Mutating a nanobody against an ABM domain protein

The target is an ABM domain-containing protein from Candidatus Tectomicrobia, possibly a single domain of it. The site lies mainly along one helix, whose nonpolar patch is bordered by charged side chains.

Target sequence: MLTFTAKLTIKAGYEDEFECIMRMAVPKVREEPGNHAYIFHRSTDNPRVFMFYEVYENEEAFTAHRAHLKEMGIDLRALLDGSPALEFYEKLL

Starting binder, a 125-residue nanobody: QVQLVESGGGLVQTGGSLRLSCAASGRTSSVKFMGWFRQAPGKEREFVSSISWKTGITFYANSVKGRFTISRDNAKNTVYLQMNSLKAEDTAVYYCAAAVLPRIPGTPNELYVYWGQGTQVTVSS

Predicted complex (target, then binder):
């Protein structure tokens, strides 16, 4: 299992558009065979900051997820302010 | 307030095509997405397709992908749904819907808050 959080800062003026896009996309991501969790969050302190909690079967499943976003026309580079911050975790219980 | 008016529904044979239109009026500057839902008799309303007003990113239900195409004309505040290779299962009332953000205080936390009256699409064999 590949478990991580992805913290994204969105360009000013695009944060609501990003939320709308991902509210449409999240159910599609959850249909991916190799996805085990995909939970979408918006920061309560900074409205430009979003976080995803993500679990994939393996690295191949995560590669398939990125291809799926591209197929849906979602280009994160166009909307991001900086690079995503990824933090990886091991499930303990 | 946003008002949505659908047109282009009708009766068509299996394998045929129809083009739906939805014109938006009123305070359209808050609209982020426009799209289509459908409801067959005795079934719950289901998502069909949507398009982002600003970026043009599109979404489709798996059942219509490859057969339906959503497009927009921002100058006319209008979205279109081109429906090809129609099947009996596509028979439904089709509703135009608009998603707005930021959420208006005191409203439900639902993405699509404005709806048209619907247009009937009937596909006969």
């Amino acid at each position: 299992m590949l478990t991580f959080t992805a913290k994204l800062t969105i360009k000013a003026g695009y944060e609501d558009e990003f939320e709308c896009i991902m509210r449409m996309a999240v159910p599609k991501v959850r249909e991916e065979p190799g996805n085990h969790a995909y939970i979408f969050h918006r920061s309560t302190d900074n409205p430009r900051v979003f976080m995803f909690y993500e679990v994939y079967e393996n690295e191949e499943a995560f590669t398939a997820h990125r291809a799926h976003l591209k197929e849906m026309g979602i280009d994160l580079r166009a909307l991001l302010d900086g690079s995503p911050a990824l933090e990886f975790y091991e499930k303990l219980l | 307030q946003v008002q949505l008016v659908e047109s282009g529904g009708g009766l068509v044979q299996t394998g045929g095509s129809l083009r739906l239109s939805c014109a938006a009026s009123g305070r359209t500057s808050s609209v982020k997405f426009m799209g289509w839902f459908r409801q067959a008799p005795g079934k719950e309303r289901e998502f069909v397709s949507s398009i982002s007003w600003k970026t043009g990113i599109t979404f489709y239900a798996n059942s219509v992908k490859g057969r339906f195409t959503i497009s927009r004309d921002n100058a006319k505040n209008t979205v279109y749904l081109q429906m090809n290779s129609l099947k009996a299962e596509d028979t439904a009332v089709y509703y135009c819907a608009a998603a707005v953000l930021p959420r208006i205080p005191g409203t439900p936390n639902e993405l699509y808050v404005y709806w048209g009256q619907g247009t009937q699409v009937t596909v006969s064999s």

All structures and binding effects here are computed, and none is measured. Numbering runs sequentially along each chain, not by an antibody scheme. Mutations are always in the binder, whose recognition loops are CDR1, CDR2 and CDR3. Each design is made from, and compared with, the best so far, called the template.

Design 1. L111 in CDR3 rests against target R23 and M24. How would L111F change the binder's engagement with the target? Result: Predicted engagement weakens greatly, and the template stays. No reliable pose emerges, so we can only infer that a rigid aromatic ring fits this space poorly.

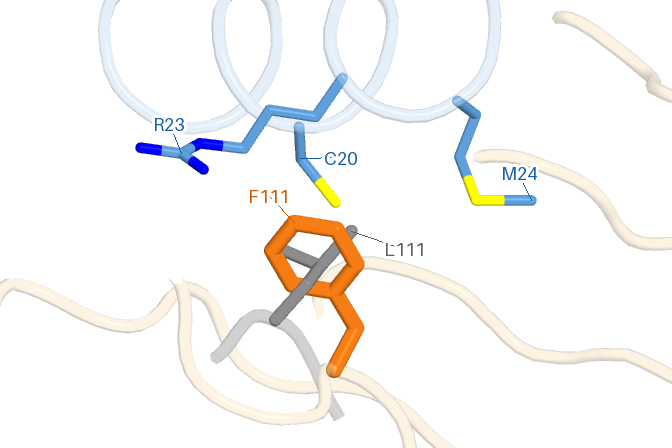
L111F with the old side chain in gray, the new in orange, and target C20, R23 and M24 in blue. Each close-up shows one of several predicted models, with close polar atoms joined by dashes; the text follows the consensus of the predictions, so the two can differ.

Design 2. S52 in CDR2 hydrogen-bonds to target E17. Does the S52D variant gain or lose affinity? Result: It loses much of its predicted affinity, and its placement becomes uncertain. Aspartate may be too large here, and it would also replace a hydrogen-bond donor with a negative charge beside a glutamate.

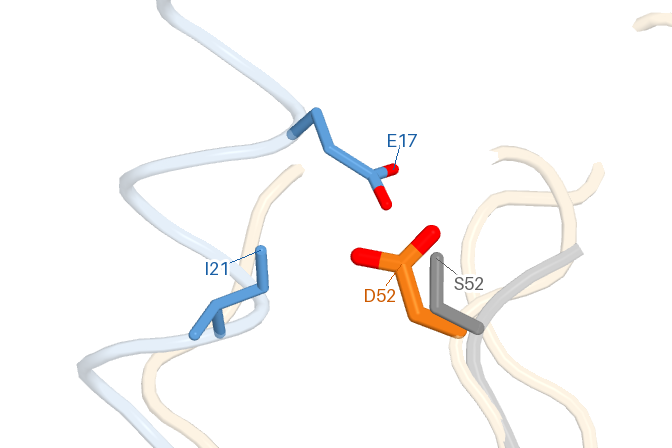
S52D laid onto the template's pose, with target E17 and I21.

Design 3. P102 in CDR3 only grazes target D16. If P102L were made, would binding suffer? Result: Yes, binding is predicted to suffer. There is no dependable pose, and so faint a contact explains little. Perhaps proline's constrained backbone helps shape the loop.

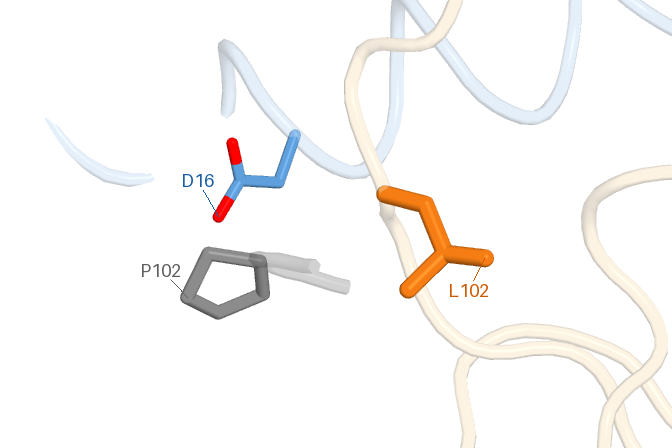
P102L laid onto the template's pose, with target D16.

Design 4. In CDR2, K54 lies against target Y14 and E17, T58 brushes target M72, and F59 covers target M24 and A25. Would we regret ordering K54F, T58A and F59I together? Result: Probably, since predicted binding gets far worse. The complex cannot be modelled with confidence, and no single mutation can take the blame.

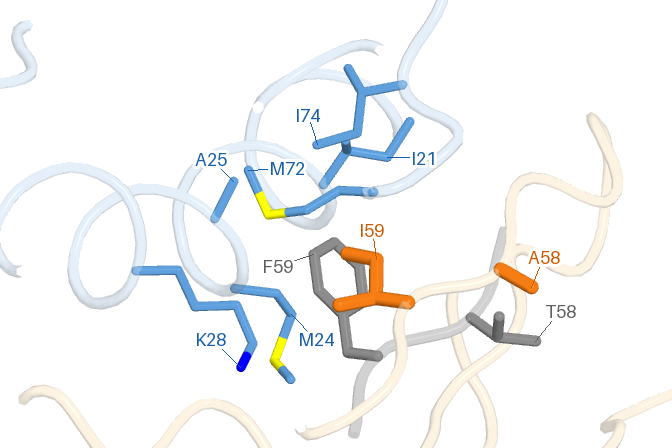
F59I and T58A with target I21, M24, A25, K28, M72 and I74.

Design 5. Return to L111, beside target R23 and M24. Would L111M be a step backward? Result: No, it is a large step forward in predicted binding, and this becomes the template. M111 reaches target C20 as well as R23 and M24. Binder P102 now meets target R23, while binder T55 loses its hydrogen bond to target E17. Flexible, unbranched methionine plausibly lets the loop settle better against the helix.

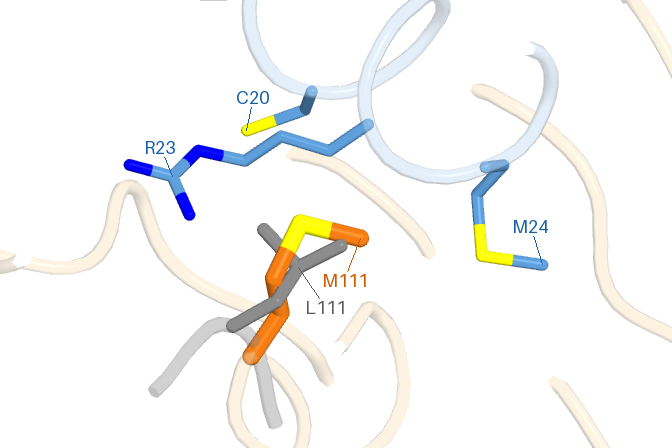
L111M with target C20, R23 and M24.

Design 6. F59 now lies across target M24, A25 and K28. Does the F59V variant hold onto the target as well as before? Result: No, it is predicted to hold on far less well. No trustworthy pose is found. Valine is also hydrophobic, but is probably too short to cover the surface that the ring spans.

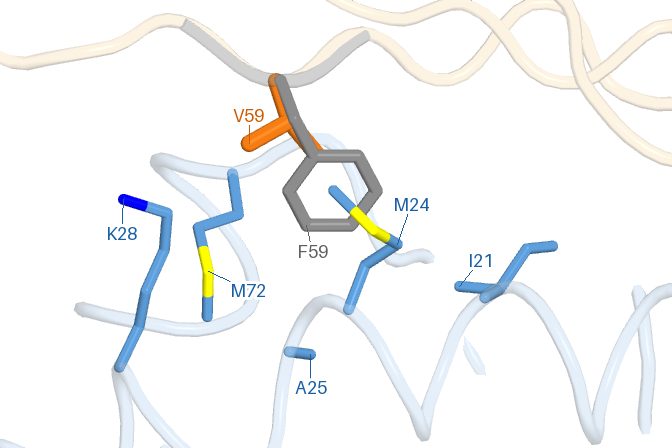
F59V laid onto the template's pose, with target I21, M24, A25, K28 and M72.

Design 7. W53 in CDR2 hydrogen-bonds through its backbone to target E17. How would W53E change engagement? Result: Predicted engagement is about unchanged, and the template keeps W53. The new glutamate only skims target E17. The old contact used the main chain, which may explain why the large ring is dispensable.

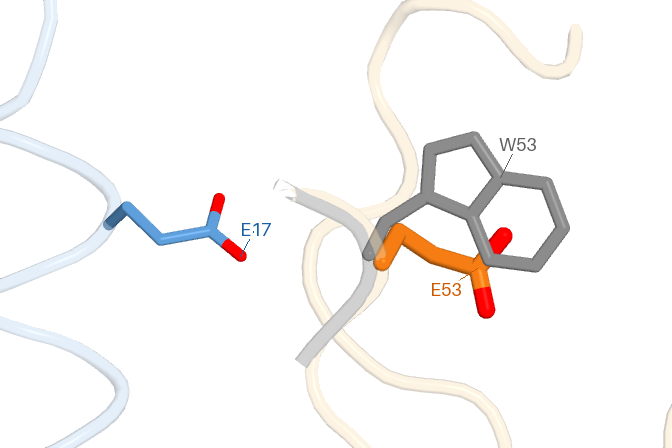
W53E with target E17.

Design 8. Y112 in CDR3 leans on target M24. Does Y112E gain or lose affinity? Result: Predicted affinity falls sharply. E112 finds no lasting partner, and binder L101, P102 and M111 lose touch with target D16, R23 and C20, respectively. New hydrogen bonds, from binder T55 to target E17 and from the backbone of binder N109 to target R23, do not compensate. Trading a ring for a charge probably unsettles the packing of CDR3.

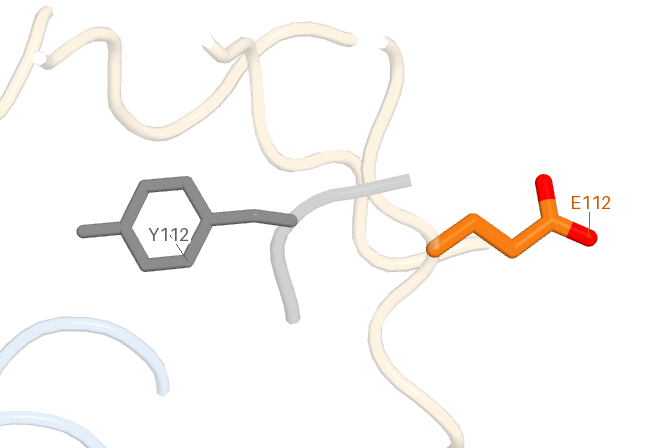
Y112E with the old binder laid onto the new pose and no target residue near enough to draw.

Design 9. T55 in CDR2 sits against target Y14 and I21. If T55V were made, would binding suffer? Result: No, predicted binding improves, and V55 joins M111 in the template. Valine keeps both contacts, adds target E17 and L79, and hydrogen-bonds to E17 through its backbone. Binder S52 also settles against that glutamate. Threonine's hydroxyl no longer bonds to the target in the preceding template, so a methyl group likely suits these largely nonpolar neighbours better.

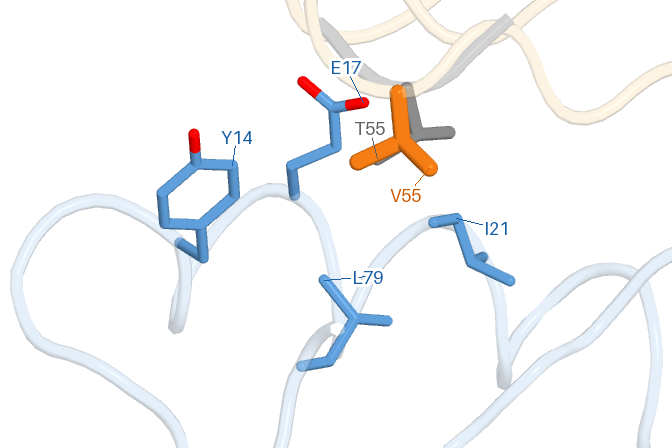
T55V with target Y14, E17, I21 and L79.

Design 10. F33 in CDR1 presses on target C20, I21 and M24. Is F33S an order we would regret? Result: Probably, as computed binding is far worse. The binder's position is left unresolved, but a small polar serine would presumably leave this hydrophobic patch poorly covered.

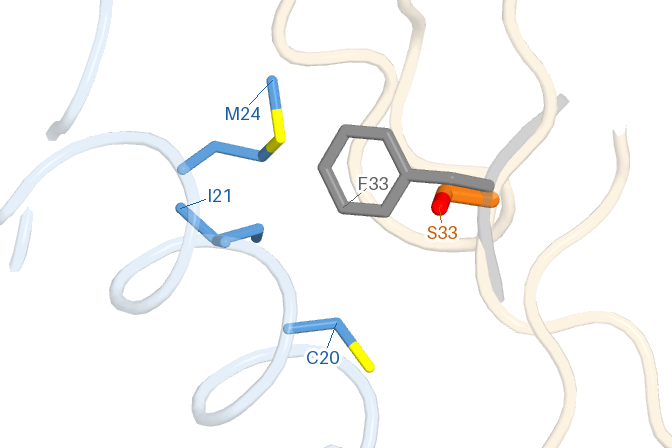
F33S laid onto the template's pose, with target C20, I21 and M24.

Design 11. M111 touches target C20, R23 and M24. Would the reversion M111L be a step backward? Result: Yes, predicted binding worsens, so methionine stays. Leucine touches the same residues, so reaching C20 cannot be the whole explanation. Binder K32 gains target D16, but binder P102 and P108 lose target R23 and P27, respectively. This suggests that methionine helps seat the rest of CDR3.

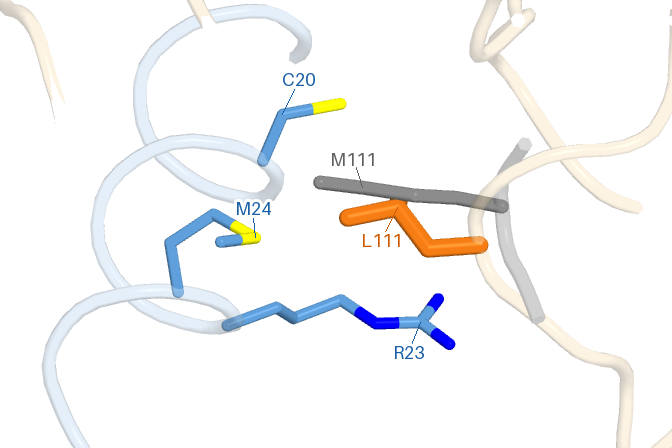
M111L with target C20, R23 and M24.

Design 12. N109 in CDR3 has no persistent contact with the target. Does N109M hold on as well as before? Result: Yes, about as well in the prediction, and the template is unchanged. Methionine finds no regular partner either, so the added hydrophobic surface apparently goes unused.

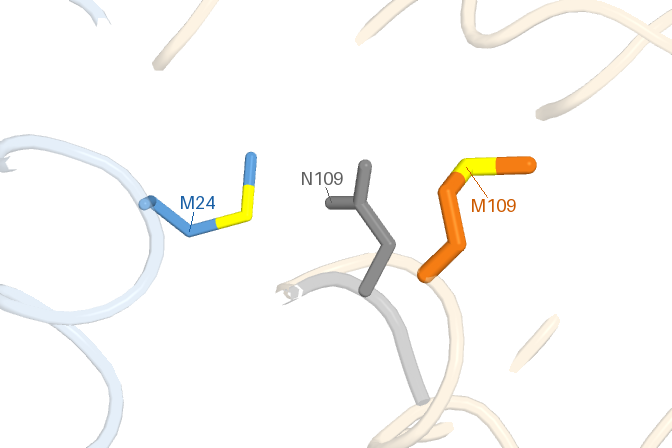
N109M with target M24.

Design 13. S52 now nestles against target E17 and I21, still hydrogen-bonded to E17. How would S52N change engagement? Result: It greatly weakens predicted engagement and leaves no convincing pose. Neutral asparagine fares badly just as aspartate does, so charge repulsion alone cannot explain both. The position seems to need serine's small size and well-placed hydroxyl.

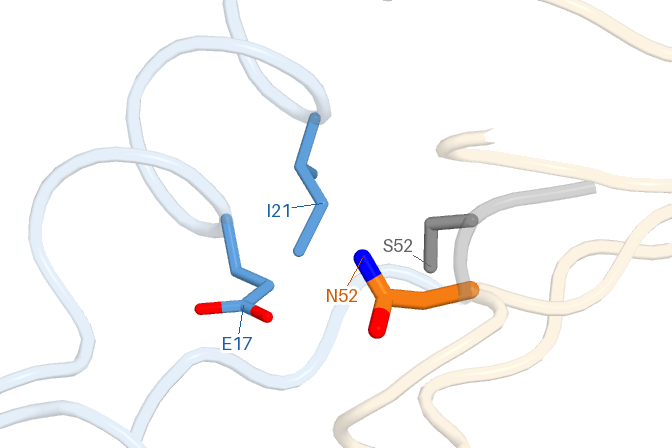
S52N with target E17 and I21.

Design 14. G56 in CDR2 makes only glancing contact with target E17. Does G56D gain or lose affinity? Result: It loses predicted affinity. D56 makes no stable target contact, binder V55 slips off target I21, and binder K32 picks up target D16. These shifts give no clear cause, though the loop may need glycine's backbone freedom.

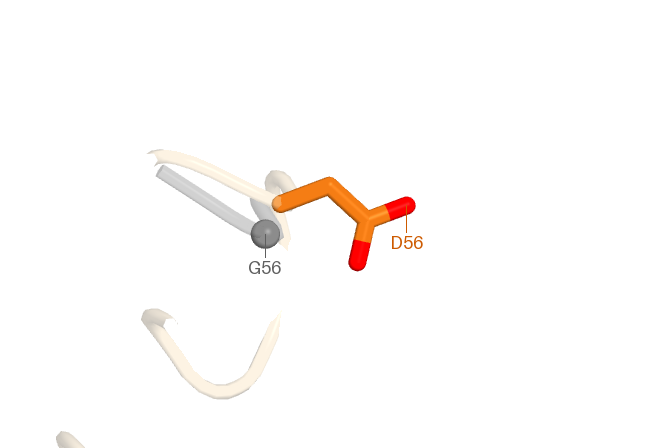
G56D, with no target residue near enough to draw.

Design 15. K54 lies along target Y14 and E17, hydrogen-bonding to the backbone of target G13 and, through its own backbone, to E17. F59 spans target M24, A25 and K28, while G106 in CDR3 brushes target R23. If K54R, F59W and G106D were made together, would binding suffer? Result: Yes, predicted binding suffers badly, with no credible pose to inspect. Tryptophan might crowd the helix, but its effect cannot be separated from the others.

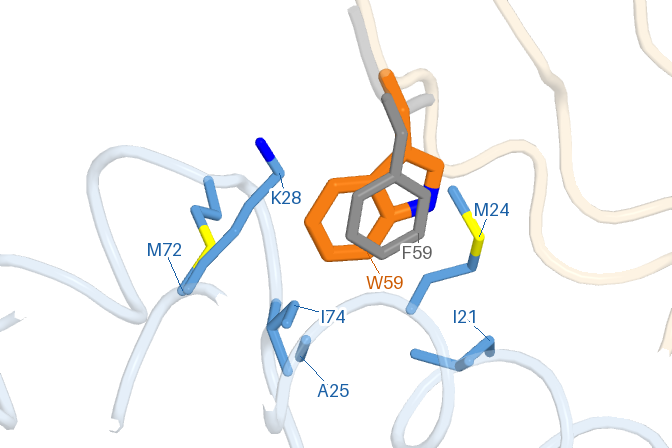
F59W with target I21, M24, A25, K28, M72 and I74.

Design 16. Consider Y112 again, against target M24. Would we regret ordering Y112F? Result: Not really, as predicted binding is about the same, and the template keeps tyrosine. F112 touches M24 only lightly, binder V55 loses target I21, and binder K65 is no longer near the like-charged target K28. Set beside Y112E, this suggests that the ring matters more than its hydroxyl.

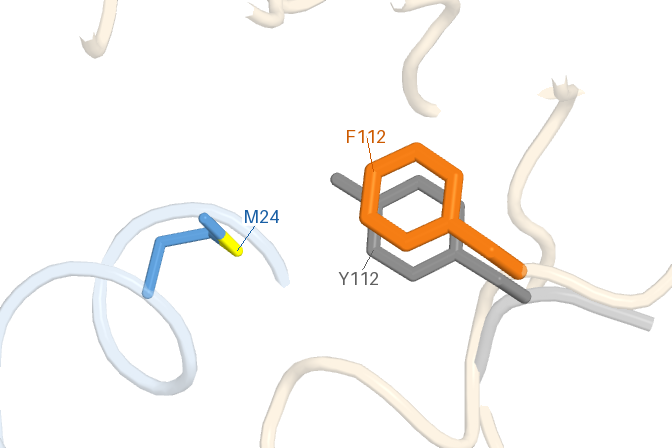
Y112F with target M24.

Design 17. In CDR1, K32 contacts target C20, and F33 covers target C20, I21 and M24. In CDR3, I104 grazes target R23. Would K32Q, F33L and I104N together be a step backward? Result: No, they are a predicted step forward, and all enter the template. Q32 lies against target D16, E17 and C20 and hydrogen-bonds to the backbone of E17. L33 keeps only C20, N104 still grazes R23, and binder V55 loses target I21. Glutamine's new contacts may outweigh the lost packing, but no design isolates any of these mutations.

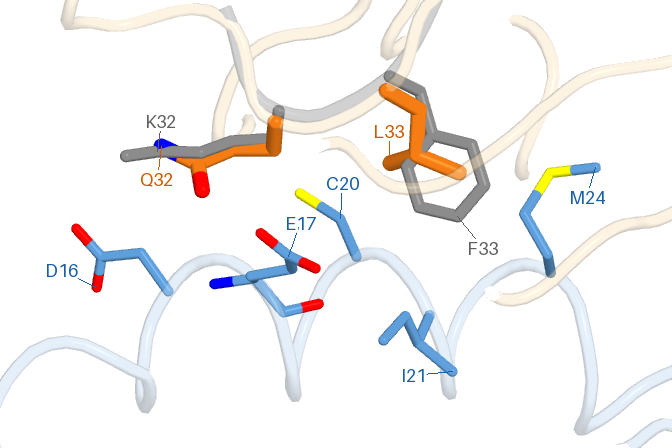
K32Q and F33L with target D16, E17, C20, I21 and M24.

Design 17 is the best overall. It carries K32Q, F33L, T55V, I104N and L111M, has a confidently modelled interface, and is predicted to bind far better than the starting nanobody.

Final sequence: QVQLVESGGGLVQTGGSLRLSCAASGRTSSVQLMGWFRQAPGKEREFVSSISWKVGITFYANSVKGRFTISRDNAKNTVYLQMNSLKAEDTAVYYCAAAVLPRNPGTPNEMYVYWGQGTQVTVSS

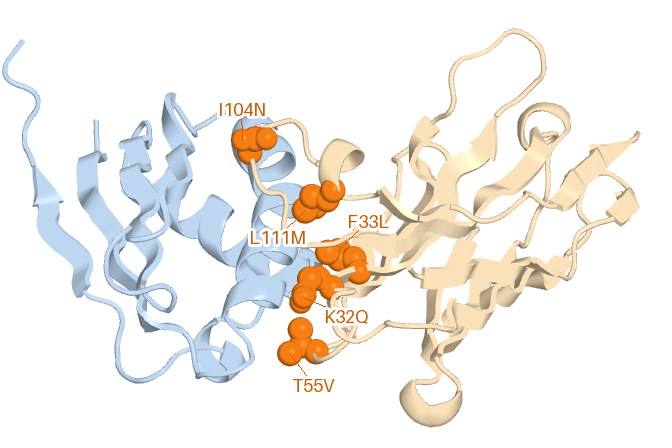
The whole final complex, with the target in pale blue, the binder in pale orange, and side chains that differ from the start as orange spheres.

So what does this target want from a binder? Over target C20, I21, M24 and A25, the predictions favor hydrophobic side chains of the right shape. That means methionine over leucine or phenylalanine at binder position 111, phenylalanine over valine at 59, and either tyrosine or phenylalanine at 112. Position 33 appears to need nonpolar bulk, with leucine accepted at least alongside Q32 and N104.

Around target Y14 and E17, the predictions favor a small hydrogen-bonding serine at binder position 52, valine at 55 and glycine at 56. Binder K54 also makes hydrogen bonds here, though it is never mutated alone. In CDR3, proline is preferred to leucine at 102, while the mutations tried at 109 and at 53 in CDR2 make little difference.

The predictions argue against enlarging binder position 52, putting a small side chain at 33 or 59, and placing an acidic residue at 52, 56 or 112.